Biochemist: The target is the ferredoxin subunit of a naphthalene 1,2-dioxygenase system from an unclassified Rhodococcus.
Target sequence: MNVPETDGEQLAGKLIRVGTVAAFVERNERVVTTVDGQEILVLAAGETIYAVGSRCTHLPFRLVQGPLVEETVEIECLLHQGRFSLETGEATRKPCRKPIPTYRVVQVDGEVYVDATRRIHSDRNP
Starting binder, a 63-residue minibinder: RRMTPREVAEEVVHYAKNYGENRRERRRIAEELLDEVLEEHPERFDPRQARRIRRLIRELLRQ

Predicted starting complex, target first:
Amino acid sequence: MNVPETDGEQLAGKLIRVGTVAAFVERNERVVTTVDGQEILVLAAGETIYAVGSRCTHLPFRLVQGPLVEETVEIECLLHQGRFSLETGEATRKPCRKPIPTYRVVQVDGEVYVDATRRIHSDRNP
Amino acid sequence: RRMTPREVAEEVVHYAKNYGENRRERRRIAEELLDEVLEEHPERFDPRQARRIRRLIRELLRQ
């Protein structure tokens, strides 16, 4: 049996299980988990599962209860109605200006994992 | 839709408990965050609502 060779020095690589595809996609469940001091929100838009920083960068309220804007794949902060792209983390509606981090999502056999070592971009939140 | 006073208080307390190491620090953090919220949204919470949010925060931090 040939096992795919994995570089043992790969700098990525802390995959944390966060739930099932069915939970996110079919039941519209959302999860906030903490990985290495990072609060990560996981949710689905349509059939795609996203992982982003869980707190708005304007004021650090959690986004987990925010409305999903499906047409543009955005999450809205309930406090100020600012928005962030789930695809890029960019702030897309005032008063939000600074992006939230995004994280890689991996699906294996109906299970969902997040790679917390690959943050795209974010300002540090106090 | 808009956050209710209780929803605001719960979020502020959750934040303060996550970053405060003791009750005094948690109260300080919560009050500072709420002050920022009220300063940025003076038209969204009238004085009665603001007082209610502060009362709820104190109650939740005692738990």
Every structure and every outcome we discuss is a model's prediction; none has been measured in a laboratory.
Trial 1 is V12→T. V12 sits on the binder's helix 1 and packs against the target's F61. What does threonine do there?

Structural biologist: The mutation is predicted to be neutral, so the starting design remains the incumbent. T12 only grazes F61, while the binder's H41 picks up a contact with the target's L79. Threonine is close to valine in size but more polar, which probably explains the weaker contact; the new one elsewhere may offset it.

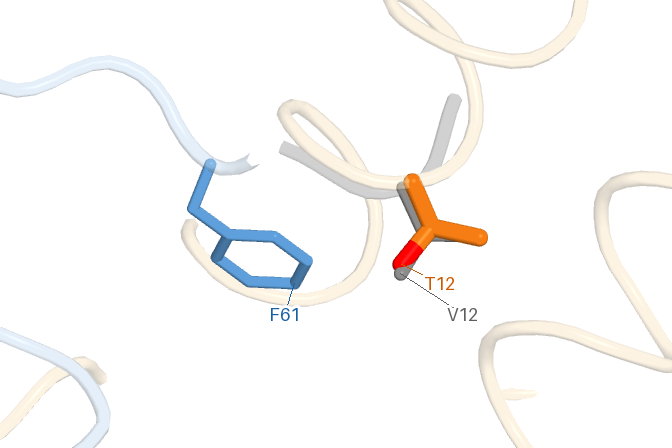
Close-up of V12→T, with the old side chain in gray, the new one in orange and the target's F61 in blue. In every panel, a dashed line is a polar contact in that particular model; a bond that most other predictions lack is treated as absent in the text.

Biochemist: Trial 2 is R44→Q, in the loop after helix 2. The arginine side chain hydrogen-bonds to the backbone of the target's L79. Does glutamine manage without the charge?

Structural biologist: Yes, as far as the model can tell: predicted binding is unchanged, and the incumbent stays. Q44 makes the same hydrogen bond to the L79 backbone. The likely reading is that this spot needs a polar side chain that can reach, more than it needs a positive charge.

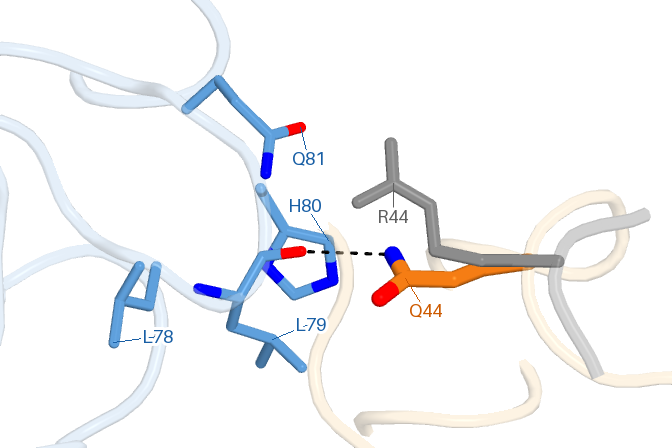
Close-up of R44→Q, with the target's L78, L79, H80 and Q81.

Biochemist: Trial 3 is Y15→F. Y15, on helix 1, packs on the target's R55 and P60. The mutation removes only the hydroxyl.

Structural biologist: Computed binding stays about level, and the incumbent is kept. F15 packs on the same two target residues. The aromatic ring, not the hydroxyl, seems to do the work.

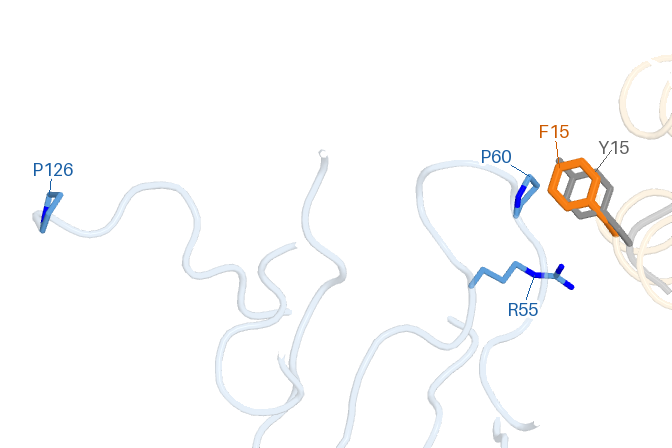
Close-up of Y15→F, with the target's R55, P60 and P126.

Biochemist: Trial 4 stays at that position with Y15→S, so the ring that rests on the target's R55 and P60 is replaced by a small polar group.

Structural biologist: This one is predicted to be deleterious, and the incumbent stands. The model no longer places residue 15 with confidence, so no contacts can be read for it. Serine has no ring to cover R55 and P60, which is the probable cause and agrees with phenylalanine being tolerated.

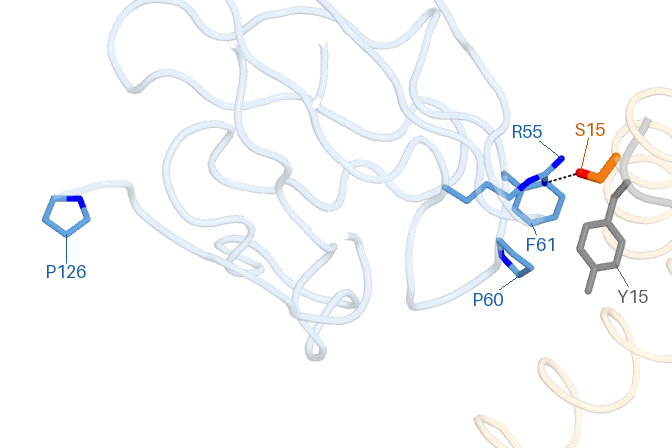
Close-up of Y15→S, with the target's R55, P60, F61 and P126.

Biochemist: Trial 5 is H41→M, in the loop after helix 2. H41 both hydrogen-bonds to the target's H80 and packs on it. Methionine would give up the hydrogen bond for a flexible, greasy chain.

Structural biologist: Computed binding goes up by a large margin, and the H41→M design becomes the incumbent. M41 packs on both L79 and H80 of the target. I infer that nonpolar contact beside L79 is worth more here than the lost hydrogen bond.

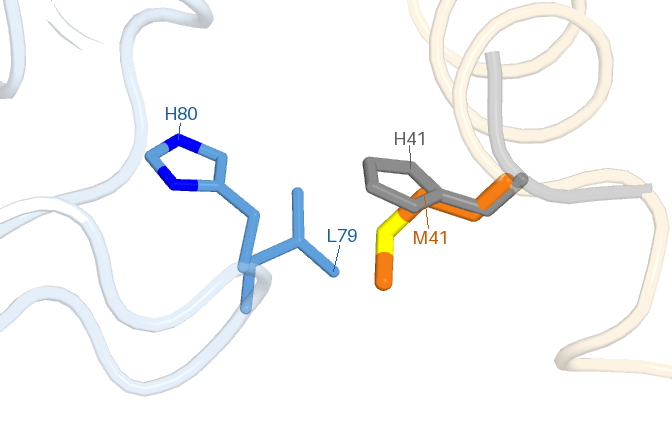
Close-up of H41→M, with the target's L79 and H80.

Biochemist: Trial 6 makes three mutations to that new incumbent: M3→P, H14→K and E40→K. M3, in the N-terminal loop, packs on the target's F61, L78 and L79. H14, on helix 1, hydrogen-bonds to R55 and R62 and packs on R62. E40, on helix 2, now packs on L59.

Structural biologist: Together they are predicted to be strongly deleterious, and the incumbent is unchanged. None of the three new residues is placed with confidence. Lysine at 14 would set a positive charge near two target arginines, a plausible source of repulsion, but the trial can't divide the blame among the three.

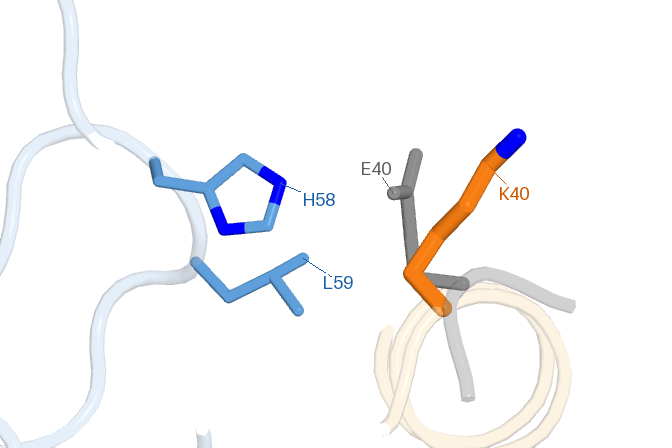
Close-up of E40→K, the variant laid onto the earlier design's pose, with the target's H58 and L59.

Biochemist: Trial 7 is E36→R, on helix 2. E36 packs on the target's L59, and this mutation reverses its charge.

Structural biologist: Predicted binding is improved, and this design becomes the incumbent. R36 still packs on L59, so the kind of contact is the same and doesn't by itself explain the gain. Arginine's longer chain may cover more of the leucine, but that is only a suggestion.

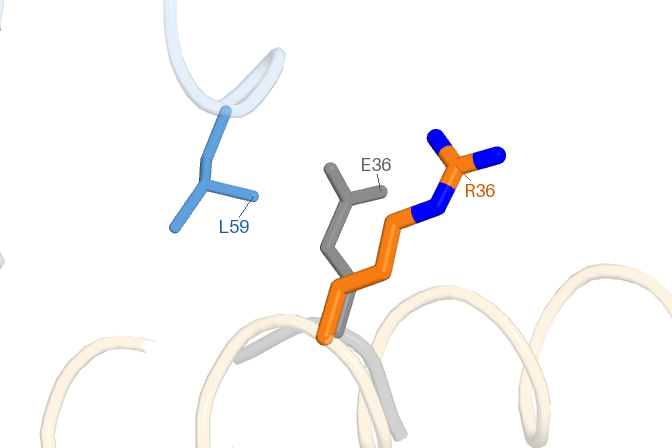
Close-up of E36→R, with the target's L59.

Biochemist: Trial 8 combines E7→R, V8→I and E11→A, all on helix 1. E7 has no steady target contact. V8 packs on F61. E11 packs on F61 and R62, forms a salt bridge with R62, and hydrogen-bonds to its backbone.

Structural biologist: Computed binding goes down sharply, and the incumbent remains. The model has no reliable placement for any of the three replacements. Alanine can't form E11's salt bridge or side-chain hydrogen bond, so that loss is a reasonable suspect, though the mutations weren't separated.

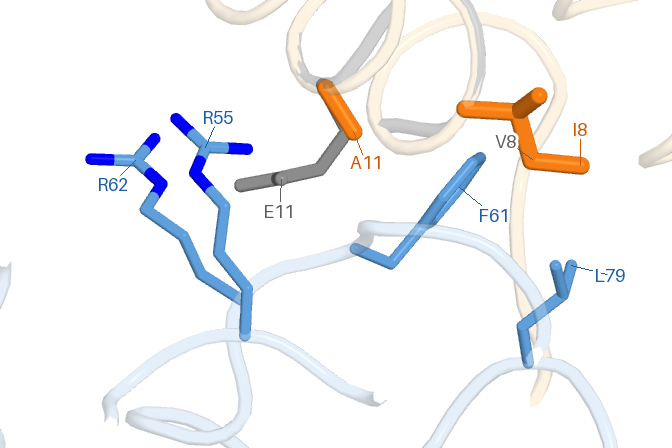
Close-up of V8→I and E11→A, the variant laid onto the earlier design's pose, with the target's R55, F61, R62 and L79.

Biochemist: Trial 9 is another triple: H14→Q and N18→K on helix 1, and D46→P in the loop after helix 2. H14 hydrogen-bonds to the target's R55 and R62 and packs on R62. N18 makes only slight contact with the target's E39 and R55. D46 has no steady contact.

Structural biologist: The set is predicted to be beneficial, and it becomes the incumbent. Q14 keeps the hydrogen bond to R55 and the packing on R62. K18 packs on the target's E39 and hydrogen-bonds to T34, while P46 still touches nothing steadily. Lysine beside a glutamate is a sensible charge match, but the gain belongs to the set, not to any one member.

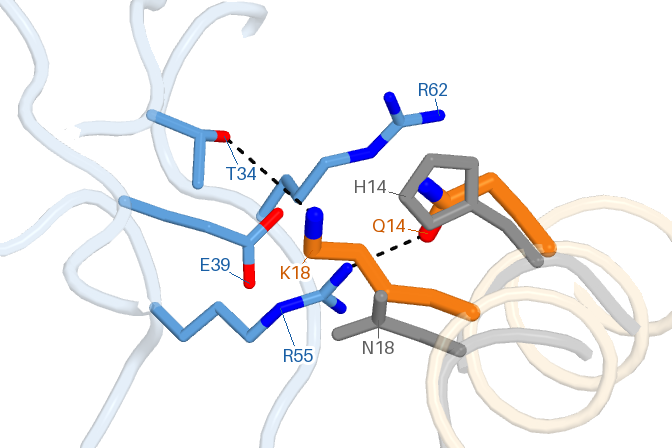
Close-up of H14→Q and N18→K, with the target's T34, E39, R55 and R62.

Biochemist: Trial 10 is E40→R, alone this time. In the incumbent, E40 hydrogen-bonds to the target's H58 and packs on it. Position 36 accepted arginine; does position 40?

Structural biologist: No. The mutation is predicted to be highly deleterious, and the incumbent holds. R40 has no confident placement. Swapping an acid for a base beside H58, which can itself carry positive charge, probably costs a favorable interaction.

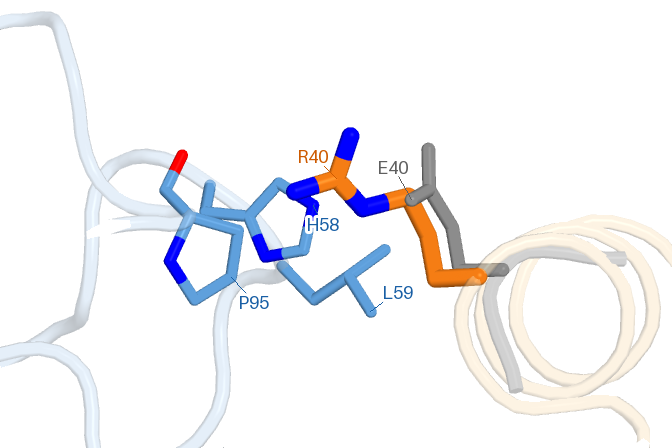
Close-up of E40→R, the variant laid onto the earlier design's pose, with the target's H58, L59 and P95.

Biochemist: Trial 11 joins Q14→I on helix 1 with R36→L and V37→T on helix 2. Q14 hydrogen-bonds to the target's R55 and packs on R62, R36 packs on L59, and V37 packs on F61 and L79.

Structural biologist: Predicted binding is greatly reduced, so the incumbent stays. I14 barely meets R55 and R62, L36 barely meets L59, and T37 keeps L79 but loses F61. Isoleucine can't replace glutamine's hydrogen bond, and threonine is more polar than valine. Contact weakens at all three positions, so no single one can be held responsible.

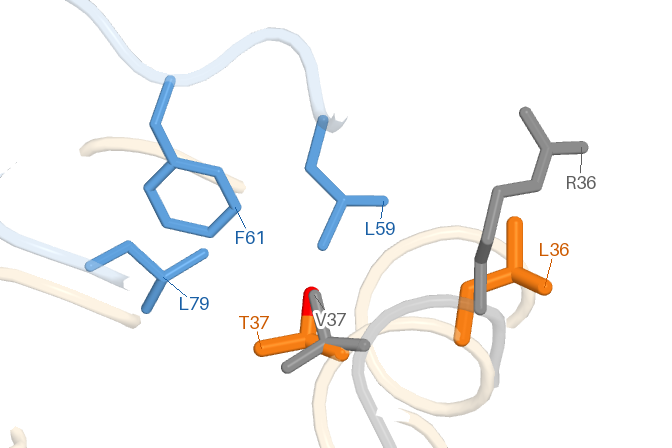
Close-up of R36→L and V37→T, with the target's L59, F61 and L79.

Biochemist: Trial 12 pairs Y15→W with Y19→E, both on helix 1. Y15 packs on the target's R55 and P60; Y19 hydrogen-bonds to the target's E39.

Structural biologist: The pair is predicted to be beneficial and becomes the incumbent. W15 packs on the same R55 and P60, whereas E19 has no steady target contact. Elsewhere, the binder's L33 gains packing on L59, and E40 loses its packing on H58. Tryptophan's larger aromatic surface may help, but the two mutations were never tested apart.

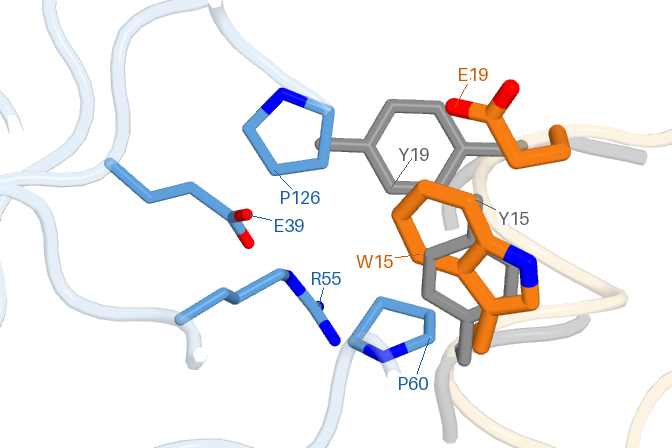
Close-up of Y15→W and Y19→E, with the target's E39, R55, P60 and P126.

Biochemist: Trial 13 is E11→Q with R36→S. E11 packs on the target's F61 and R62, with a salt bridge to R62 and a hydrogen bond to its backbone. R36 packs on L59.

Structural biologist: Computed binding falls steeply, and the incumbent is retained. Q11 keeps the packing and the backbone hydrogen bond but has no charge for the salt bridge. S36, much shorter than arginine, hardly reaches L59. Either loss could matter; the trial doesn't say which dominates.

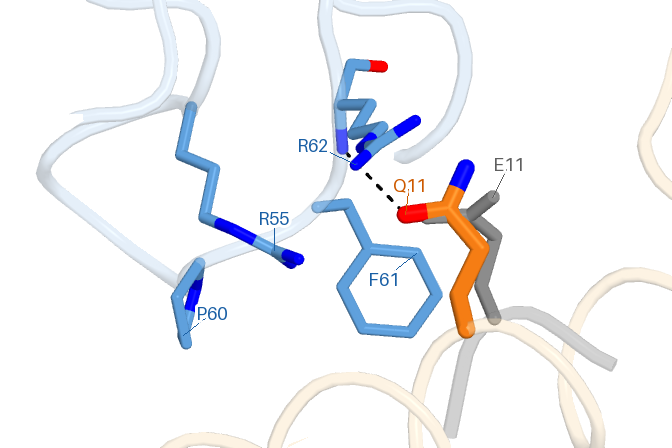
Close-up of E11→Q, with the target's R55, P60, F61 and R62.

Biochemist: Trial 14 is E40→H. In this incumbent, E40 keeps its hydrogen bond to the target's H58.

Structural biologist: It is predicted to be deleterious, and the incumbent stays. H40 packs on H58 and P95 without that hydrogen bond. R36 gains a hydrogen bond to the H58 backbone, while L33 loses its packing on L59. The missing acidic group is the likeliest cause, and the new contacts don't appear to make up for it.

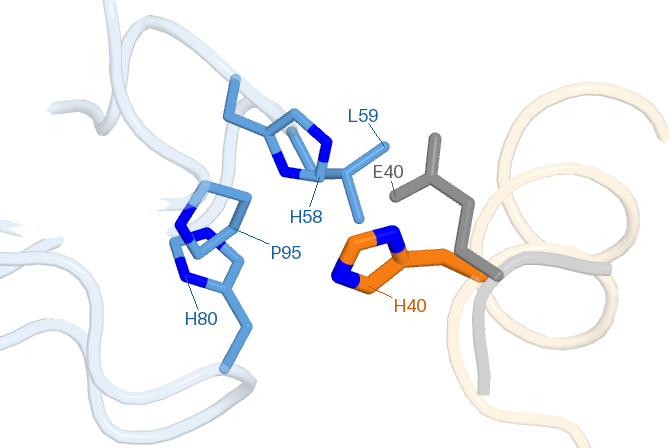
Close-up of E40→H, with the target's H58, L59, H80 and P95.

Biochemist: Trial 15 moves one residue back, to E39→S on helix 2. The binder's E39 has no steady contact with the target.

Structural biologist: The mutation is predicted to be neutral, and the incumbent is kept. S39 makes no steady contact either, although R36 gains a hydrogen bond to the H58 backbone. A residue that doesn't touch the target probably has little direct say in binding.

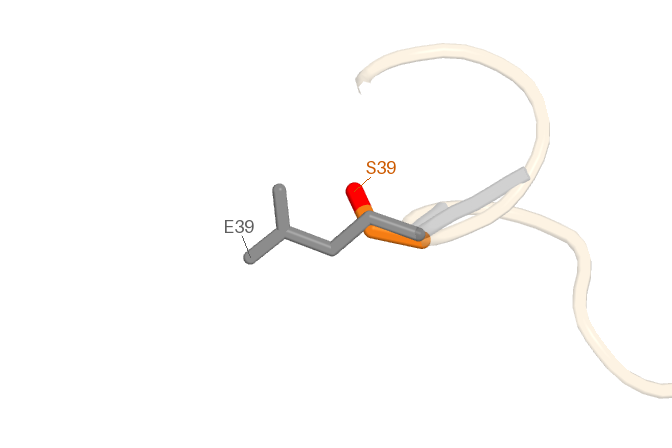
Close-up of E39→S; no target residue is close enough to be drawn.

Biochemist: Trial 16 is F45→I, in the loop after helix 2. F45 packs on the target's L79. Is another nonpolar side chain enough?

Structural biologist: Apparently not: predicted binding is reduced, and the incumbent remains. I45 has no steady contact with the target. Isoleucine is smaller and lacks the flat ring, so it may simply fail to cover L79.

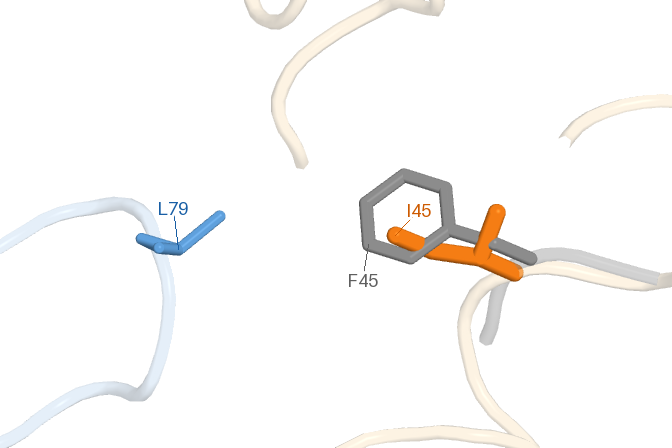
Close-up of F45→I, with the target's L79.

Biochemist: Trial 17 is V13→A, on helix 1, where V13 has no steady target contact.

Structural biologist: Computed binding is essentially unchanged, and so is the incumbent. A13 makes no steady contact, yet F45 loses its packing on L79 in this model. Given the reduced binding with F45→I, that is a puzzle the contacts don't resolve.

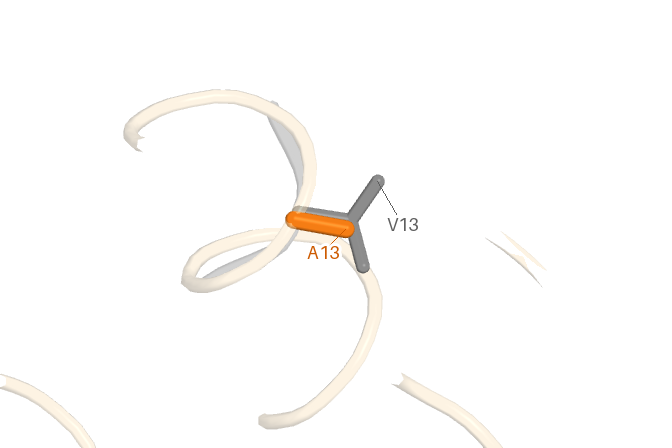
Close-up of V13→A; no target residue is close enough to be drawn.

Biochemist: Trial 18 returns to the residue that hydrogen-bonds to the target's H58, with E40→N. Asparagine is polar, but shorter and uncharged.

Structural biologist: The mutation is predicted to be severely deleterious, and the incumbent stands. N40 isn't confidently placed. Polarity alone seems insufficient here; the missing negative charge, the shorter reach or both could be at fault.

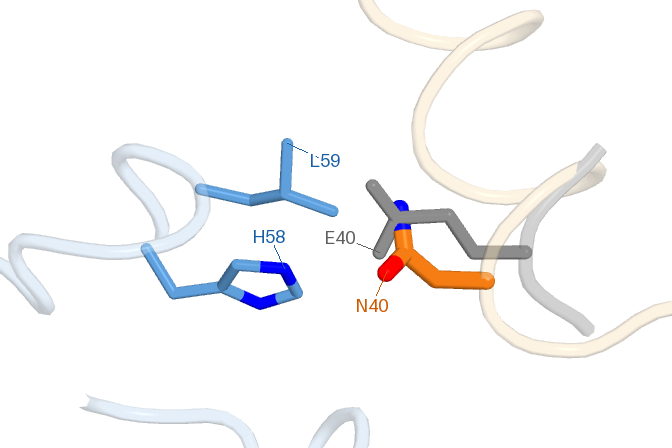
Close-up of E40→N, the variant laid onto the earlier design's pose, with the target's H58 and L59.

Biochemist: Trial 19 is N22→S, in the loop after helix 1, with R62→A on helix 3. Neither binder residue has a steady target contact.

Structural biologist: The pair is predicted to be neutral, and the incumbent is unchanged. Neither new side chain touches the target steadily, which fits positions away from the interface.

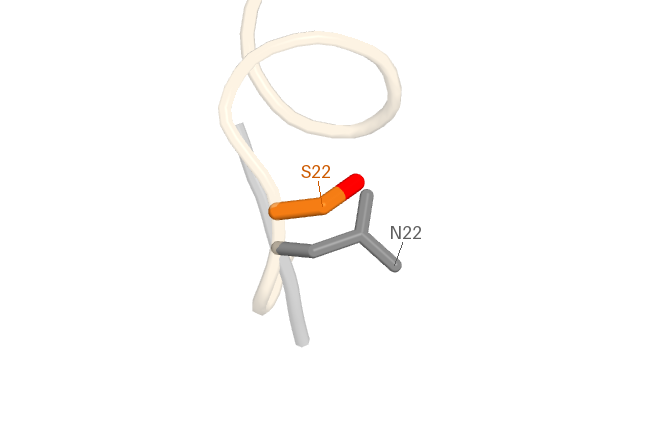
Close-up of N22→S; no target residue is close enough to be drawn.

Biochemist: Which design is best overall?

Structural biologist: The one from trial 12, predicted to bind far better than the start. It carries H14→Q, Y15→W, N18→K, Y19→E, E36→R, H41→M and D46→P.
Final sequence: RRMTPREVAEEVVQWAKKEGENRRERRRIAEELLDRVLEEMPERFPPRQARRIRRLIRELLRQ

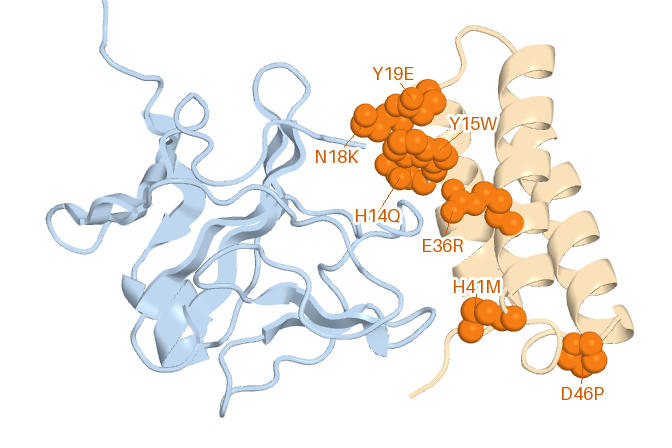
The whole final complex, with the target in pale blue, the binder in pale orange and the side chains that differ from the start shown as orange spheres.

Biochemist: So what does this target want from a binder?

Structural biologist: The predictions favor a nonpolar core around the target's F61, L78 and L79. M3, V8, V12, L33, V37, M41 and F45 all contribute. Methionine at 41 has the clearest support, and F45 should stay aromatic rather than become isoleucine. V12 tolerates threonine.

At position 15, the predictions favor an aromatic ring over R55 and P60: phenylalanine matches tyrosine, serine does worse, and tryptophan appears in the best design, though it arrived with Y19→E.

Biochemist: And the charged and polar positions?

Structural biologist: Keep glutamate at 40, facing H58; arginine, histidine and asparagine are all predicted to be worse there. Glutamate at 11 suits R62, though both its replacements were tested alongside other mutations. Glutamine works at 14, near R55 and R62, and lysine at 18 sits well beside the target's E39, again on evidence from combinations. Arginine is favored over glutamate at 36, against L59; leucine and serine appeared there only in poor combinations. At 44, arginine and glutamine are equally acceptable.

Avoid removing the ring at 15 or the acid at 40, and be wary of combining several changes at contacting positions. Binder positions 13 and 39, which lack steady contact, look more forgiving.